# Substitutions in a minibinder against a DUF2293 protein

The binder covers a largely helical surface of its target, a DUF2293 domain-containing protein from Hyphomicrobiales. Aromatic and aliphatic side chains make up much of this surface, interspersed with histidines and aspartates. The binder is a helical miniprotein of 75 residues.

Target sequence: MSKFTYDIAAEHIRRKHPGCPDFVVHYFATEIATRSWQRASLGKAVGITMQNYLRHYMTDYDGLLLSGLGRKEARARVQPLVHAMLAIWKREPTLHTDRLGDDAHGRAGISNDPE

Starting binder: NEEEEEFEEKMEGRYNKMMDQAVSEKFGKSLGEATEEEFDDAFEDVKELFEFADNKSIAALYRQYKKKRRELFGQ

All structures and effects on binding described here are computed, and none comes from an experiment. Each variant is made from the current lead, the best design so far, and is compared with it.

## Variant 1: F7I and S57V

Neither F7 in the binder's first helix nor S57 in its third makes steady contact with the target. What happens when they become isoleucine and valine?

Prediction: The variant scores above the starting design and becomes the current lead, so both substitutions carry forward. Binder I7 still has no steady partner, while V57 grazes target Y57. Elsewhere, binder F50 now rests against target M58, and binder E3 comes near the like-charged target D60. Extra hydrophobic contact may explain the gain, but neither substitution can be credited alone.

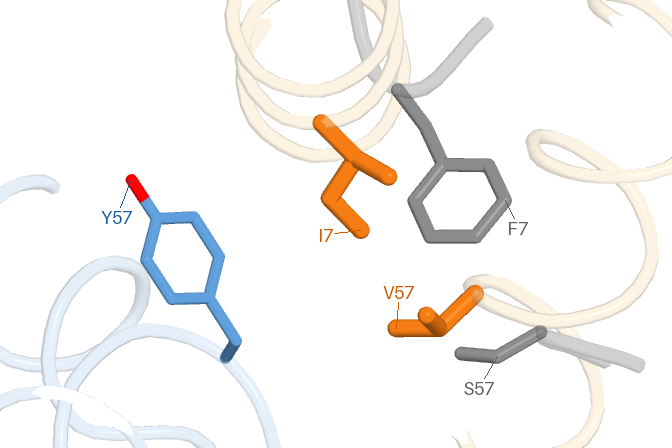
S57V, made with F7I, near target Y57, with old side chains in gray, new ones in orange and target residues in blue. In every panel, a dashed line is a polar contact in that particular model; the text counts only contacts that most of the models share.

## Variant 2: L49Y

Binder L49, in the second helix, lies against target F23, V24, Y27 and Y53, and its backbone hydrogen-bonds to Y53. How does tyrosine fare here?

Prediction: It is expected to hurt badly, and no reliable binding arrangement emerges. Leucine probably fits this enclosed hydrophobic site in a way that a larger, rigid ring cannot.

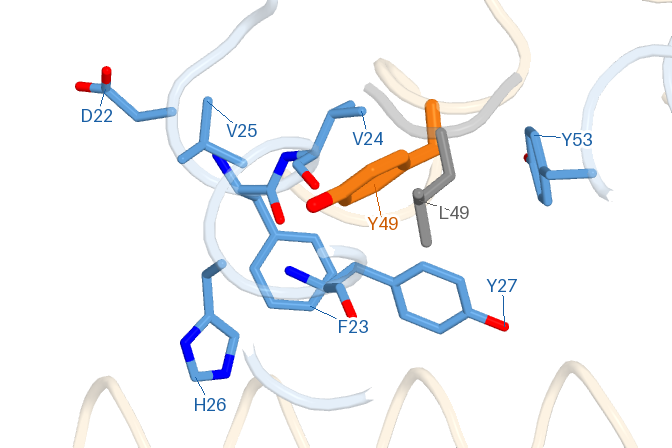
L49Y laid onto the earlier pose, with target F23, V24, Y27 and Y53.

## Variant 3: K10L and F52Y

Binder K10, in the first helix, touches target Y57 and forms a salt bridge with D62. Binder F52, in a loop, nestles among target L54, M58, M85, I88 and W89. What follows from substituting leucine and tyrosine, respectively?

Prediction: The variant scores far below the current lead, and its placement on the target is uncertain. Leucine cannot form the salt bridge, and tyrosine brings a hydroxyl to a site that is nonpolar in this pose. Either change, or both, could be responsible.

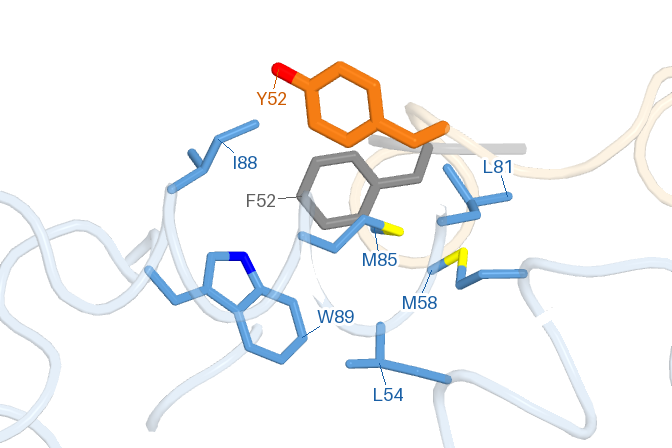
F52Y with target L54, M58, L81, M85, I88 and W89.

## Variant 4: V46R

Binder V46, in the second helix, only brushes target F23. What does arginine do in its place?

Prediction: The predicted effect is strongly negative, with no dependable pose. A long, charged side chain may be hard to accommodate beside the F23 ring, however light the original contact.

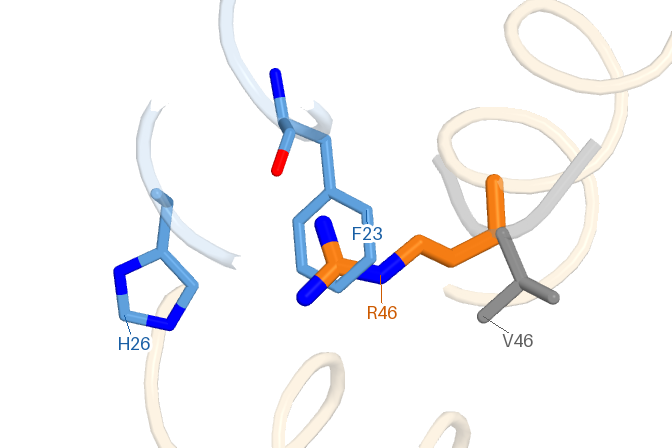
V46R laid onto the earlier pose, with target F23 and H26.

## Variant 5: E2I

Near the start of the first helix, binder E2 makes glancing contact with target L66. Does isoleucine change anything?

Prediction: The variant scores level with the current lead and is not kept. Binder I2 finds no steady partner, suggesting that this position is too peripheral for a hydrophobic side chain to matter.

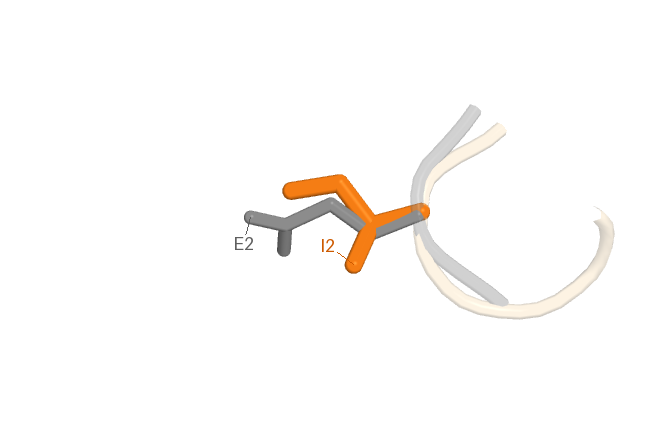
E2I, with the old binder laid onto the new pose and no target residue close enough to draw.

## Variant 6: E51H

Binder E51, a loop residue, hydrogen-bonds to target W89. How does histidine compare?

Prediction: Histidine is expected to hurt considerably. Yet H51 keeps a hydrogen bond to target W89 and adds contact with P21, while binder E48 gains packing against target F23. These contacts do not explain the loss.

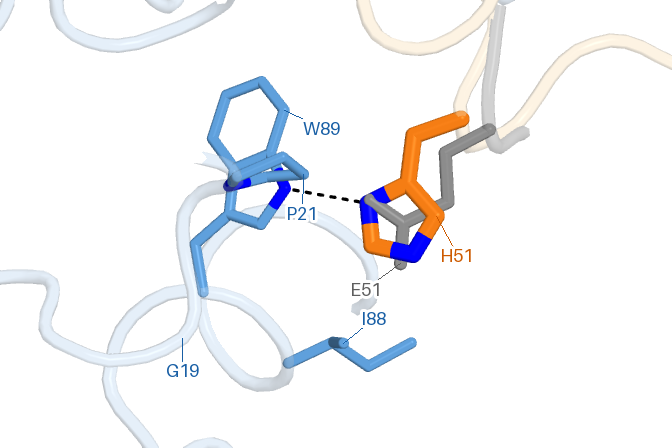
E51H with target G19, P21, I88 and W89.

## Variant 7: E48L and A53F

Binder E48, in the second helix, touches target P21 and hydrogen-bonds to the backbone of F23. Binder A53, in the loop, sits against target M58. What is the effect of leucine at the first position and phenylalanine at the second?

Prediction: Together they score far below the current lead, and the complex cannot be modelled with confidence. Leucine gives up the side-chain hydrogen bond, and phenylalanine may crowd a space suited to a methyl group. Their separate effects are unknown.

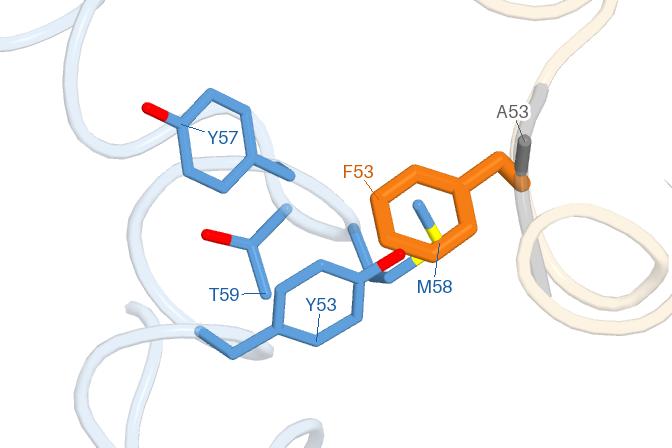
A53F laid onto the earlier pose, with target Y53, Y57, M58 and T59.

## Variant 8: L61Y

Binder L61, in the third helix, has no steady contact with the target. What happens with tyrosine here?

Prediction: The predicted effect is strongly positive, and this variant becomes the current lead. Binder Y61 hydrogen-bonds to the backbone of target Y57, plausibly because the ring holds its hydroxyl out far enough to supply a polar anchor that leucine cannot.

The pose also changes, so the gain may reflect more than that bond. Binder R14 now forms the salt bridge with target D62, binder L49 reaches target M58 and W89, and binder F52 touches only target I88. Subsequent variants start from this arrangement.

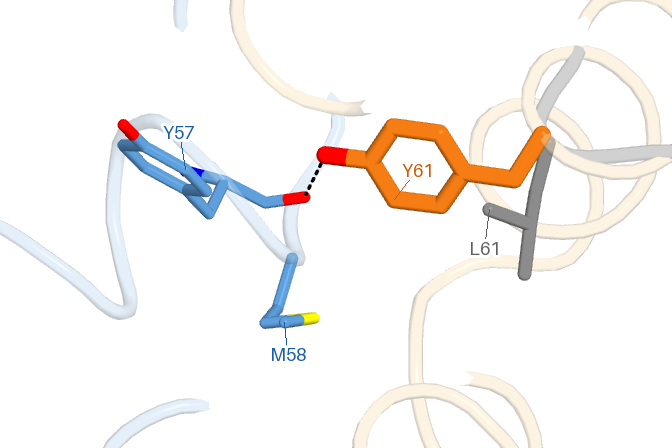
L61Y with target Y57 and M58, the old binder laid onto the new pose.

## Variant 9: F52H

In the current lead, binder loop residue F52 leans on target I88. How does a smaller, more polar ring fare?

Prediction: The effect is essentially neutral, and phenylalanine stays. Binder H52 also rests on target I88, so this modest contact apparently does not require a wholly nonpolar ring.

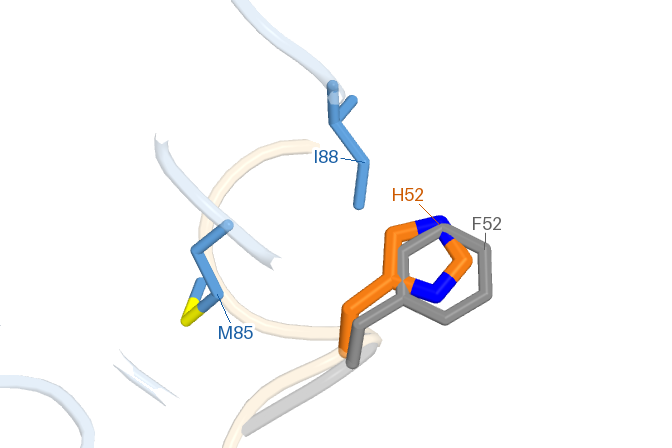
F52H with target M85 and I88.

## Variant 10: M18W and L49W

Binder M18, in the first helix, touches target Y57, while binder L49 sits among target F23, V24, M58 and W89. What if both become tryptophan?

Prediction: The pair is expected to hurt substantially. Binder W18 contacts target Y27, Y57 and M58, and binder W49 contacts target F23, V24, Y27, F28 and M58. Binder R14, however, trades its interactions with target H56 and D62 for a hydrogen bond to Y27, while binder K10 takes up target Y57 and D62.

The bulky rings seem to rearrange the interface at the expense of its fit. That would agree with L49Y, although M18W may share responsibility.

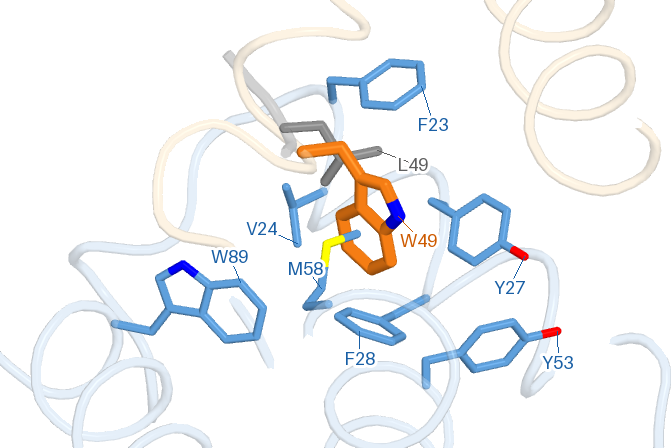
L49W with target F23, V24, Y27, F28, M58 and W89, the old binder laid onto the new pose.

## Variant 11: D41S

Binder D41, in the second helix, makes no steady target contact. Does replacing its charge with a small hydroxyl matter?

Prediction: The two designs score about the same, and the current lead stands. Serine also stays clear of the target, which probably explains the indifference.

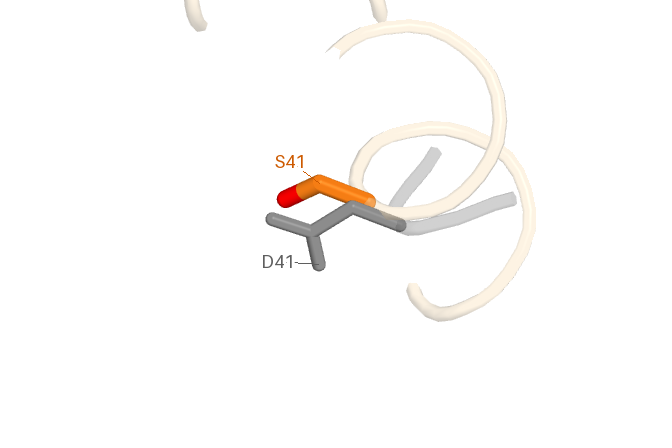
D41S, with no target residue close enough to draw.

## Variant 12: E25K

Binder E25, in the first helix, lies against target D22 and F23, placing two negative charges close together. What does reversing its charge do?

Prediction: The variant scores far below the current lead. Binder K25 touches target F23 and H26 but forms no salt bridge with D22. Elsewhere, binder K17 pairs with target E31, binder D45 meets target F23, binder L49 meets target Y53, and binder E3 leaves target L66. A positive charge may sit poorly beside the histidine, or the wider shift may be costly, but the contacts do not settle the cause.

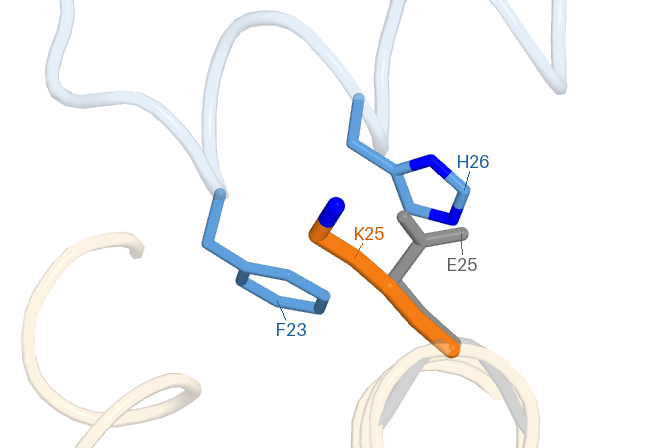
E25K with target F23 and H26, the old binder laid onto the new pose.

## Variant 13: E25M

Methionine offers a flexible, uncharged alternative to binder E25, the neighbor of target D22 and F23. How does it compare?

Prediction: It is expected to make little difference and is not adopted. Binder M25 touches target F23 and H26, as lysine does, so those contacts alone seem not to explain lysine's penalty. Removing the like-charge pairing brings no evident net benefit.

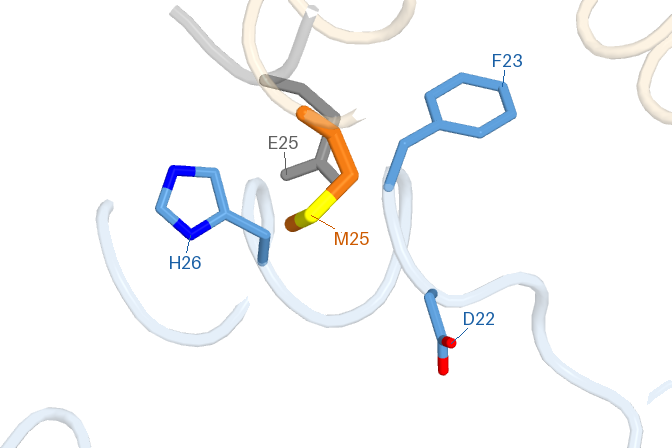
E25M with target D22, F23 and H26.

## Variant 14: F52Y

Binder F52 still rests on target I88 in the current lead. What does tyrosine do as a single substitution?

Prediction: The predicted effect is negligible, so F52 remains. Binder Y52 preserves the contact with target I88, as histidine does. This might point to K10L as the problem in variant 3, but F52 is more enclosed in that earlier pose, so the comparison is inconclusive.

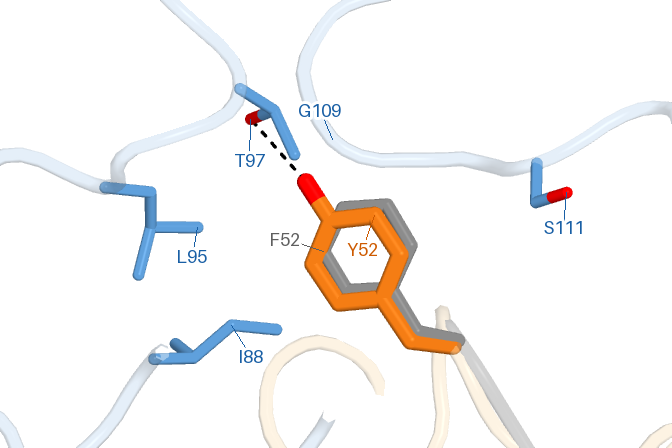
F52Y with target I88, L95, T97, G109 and S111, the old binder laid onto the new pose.

## Variant 15: K56P

Binder K56, early in the third helix, forms a salt bridge with target D60. What follows if it becomes proline?

Prediction: Proline is expected to hurt severely, leaving no trustworthy pose. It removes the positive charge and restricts the backbone, and either could unsettle this part of the interface.

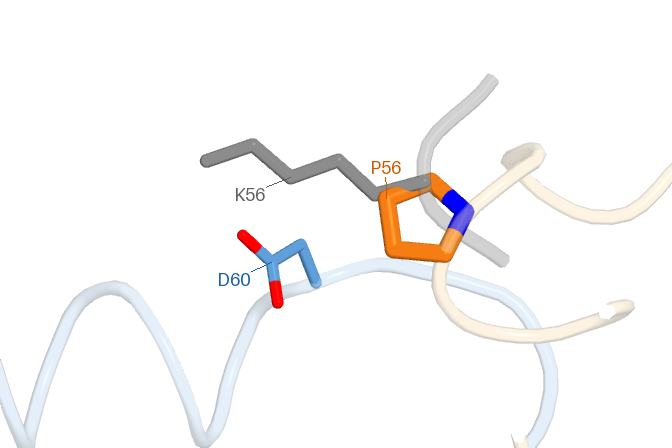
K56P with target D60.

## Variant 16: D54M

Binder loop residue D54 touches target T59 and shares a backbone-to-backbone hydrogen bond with target M58. How does methionine fare?

Prediction: The predicted effect is strongly negative, and the binder has no convincing placement. Methionine could in principle make the same backbone bond. Aspartate often stabilizes turns and helix starts, however, so it may be holding the loop in the required shape.

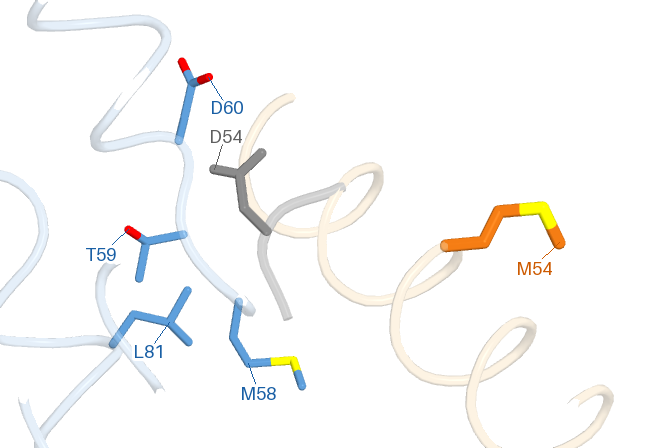
D54M laid onto the earlier pose, with target M58, T59, D60 and L81.

## Variant 17: E25I and V57A

Binder E25 contacts target D22 and F23, and binder V57 lies against target M58 and T59. What happens with isoleucine and alanine, respectively?

Prediction: This combination scores far below the current lead. Binder I25 touches only target H26, and binder A57 only target M58. Binder L49 loses target M58, binder K17 swaps target Y27 for a salt bridge with E31, and binder M18 gains target Y27 and Y53. Thinner packing around target F23 and M58 may be the cause, though neither substitution is isolated.

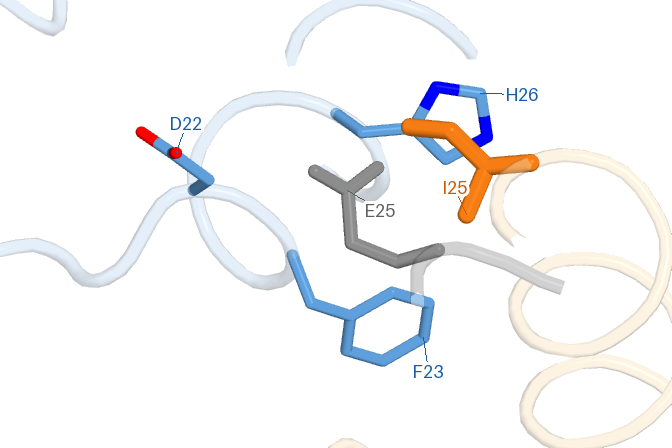
E25I with target D22, F23 and H26.

## Variant 18: E6M

Binder E6, in the first helix, has no steady partner on the target. What does methionine do here?

Prediction: The variant scores on a par with the current lead and is not kept. Binder M6 also makes no lasting contact, so the position probably contributes little to the interface.

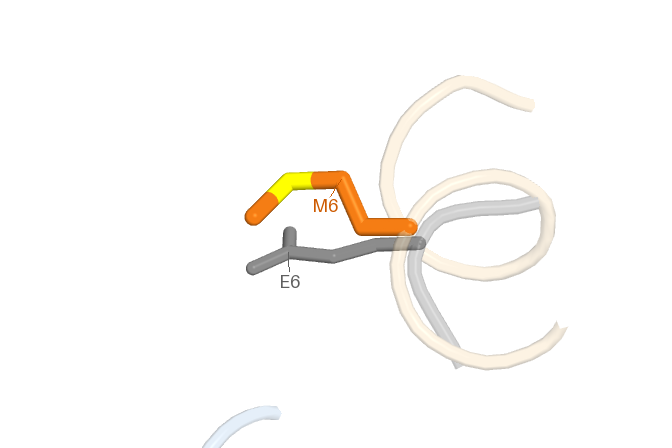
E6M, with the old binder laid onto the new pose and no target residue close enough to draw.

## What the predictions favor

The best design is variant 8, carrying F7I, S57V and L61Y. It scores far above the start, and its interface is predicted with confidence.

Final binder: NEEEEEIEEKMEGRYNKMMDQAVSEKFGKSLGEATEEEFDDAFEDVKELFEFADNKVIAAYYRQYKKKRRELFGQ

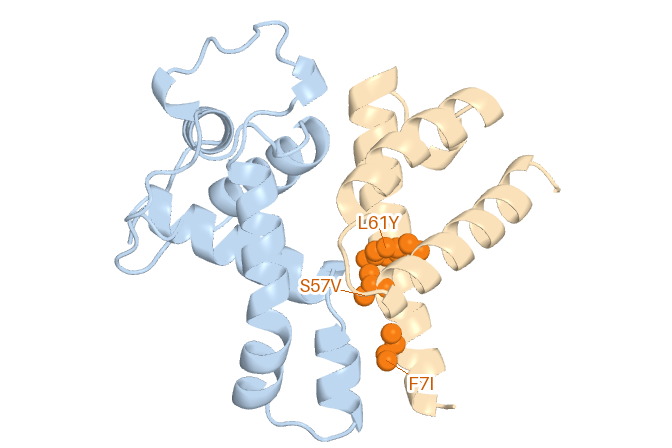
The final complex, with the target pale blue, the binder pale orange and the side chains that differ from the start as orange spheres.

The predictions favor compact hydrophobic side chains over the target's nonpolar center. Binder L49 meets target F23, V24, M58 and W89, with binder A22 and V46 also covering F23, and binder F50, A53 and V57 surrounding M58. Along the first helix, binder M18 rests on target Y57, and binder I7 on target L66.

Polar anchors complete the modelled interface. Tyrosine at binder position 61, the only single substitution expected to help, bonds to the backbone of target Y57. Aspartate at binder 54 appears to support the backbone pairing with target M58. The positive side chains of binder R14 and K56 meet target D62 and D60.

Binder positions 2, 6 and 41 tolerate the substitutions tried. In the final pose, position 52 accepts phenylalanine, histidine or tyrosine, and position 25 accepts glutamate or methionine. The predictions argue against large rings at binder 49, arginine at 46, lysine at 25, methionine at 54, proline at 56 and, at least in the earlier pose, histidine at 51. They favor preserving the close fit around target F23 and M58 and its polar anchors over simply adding bulk or contacts.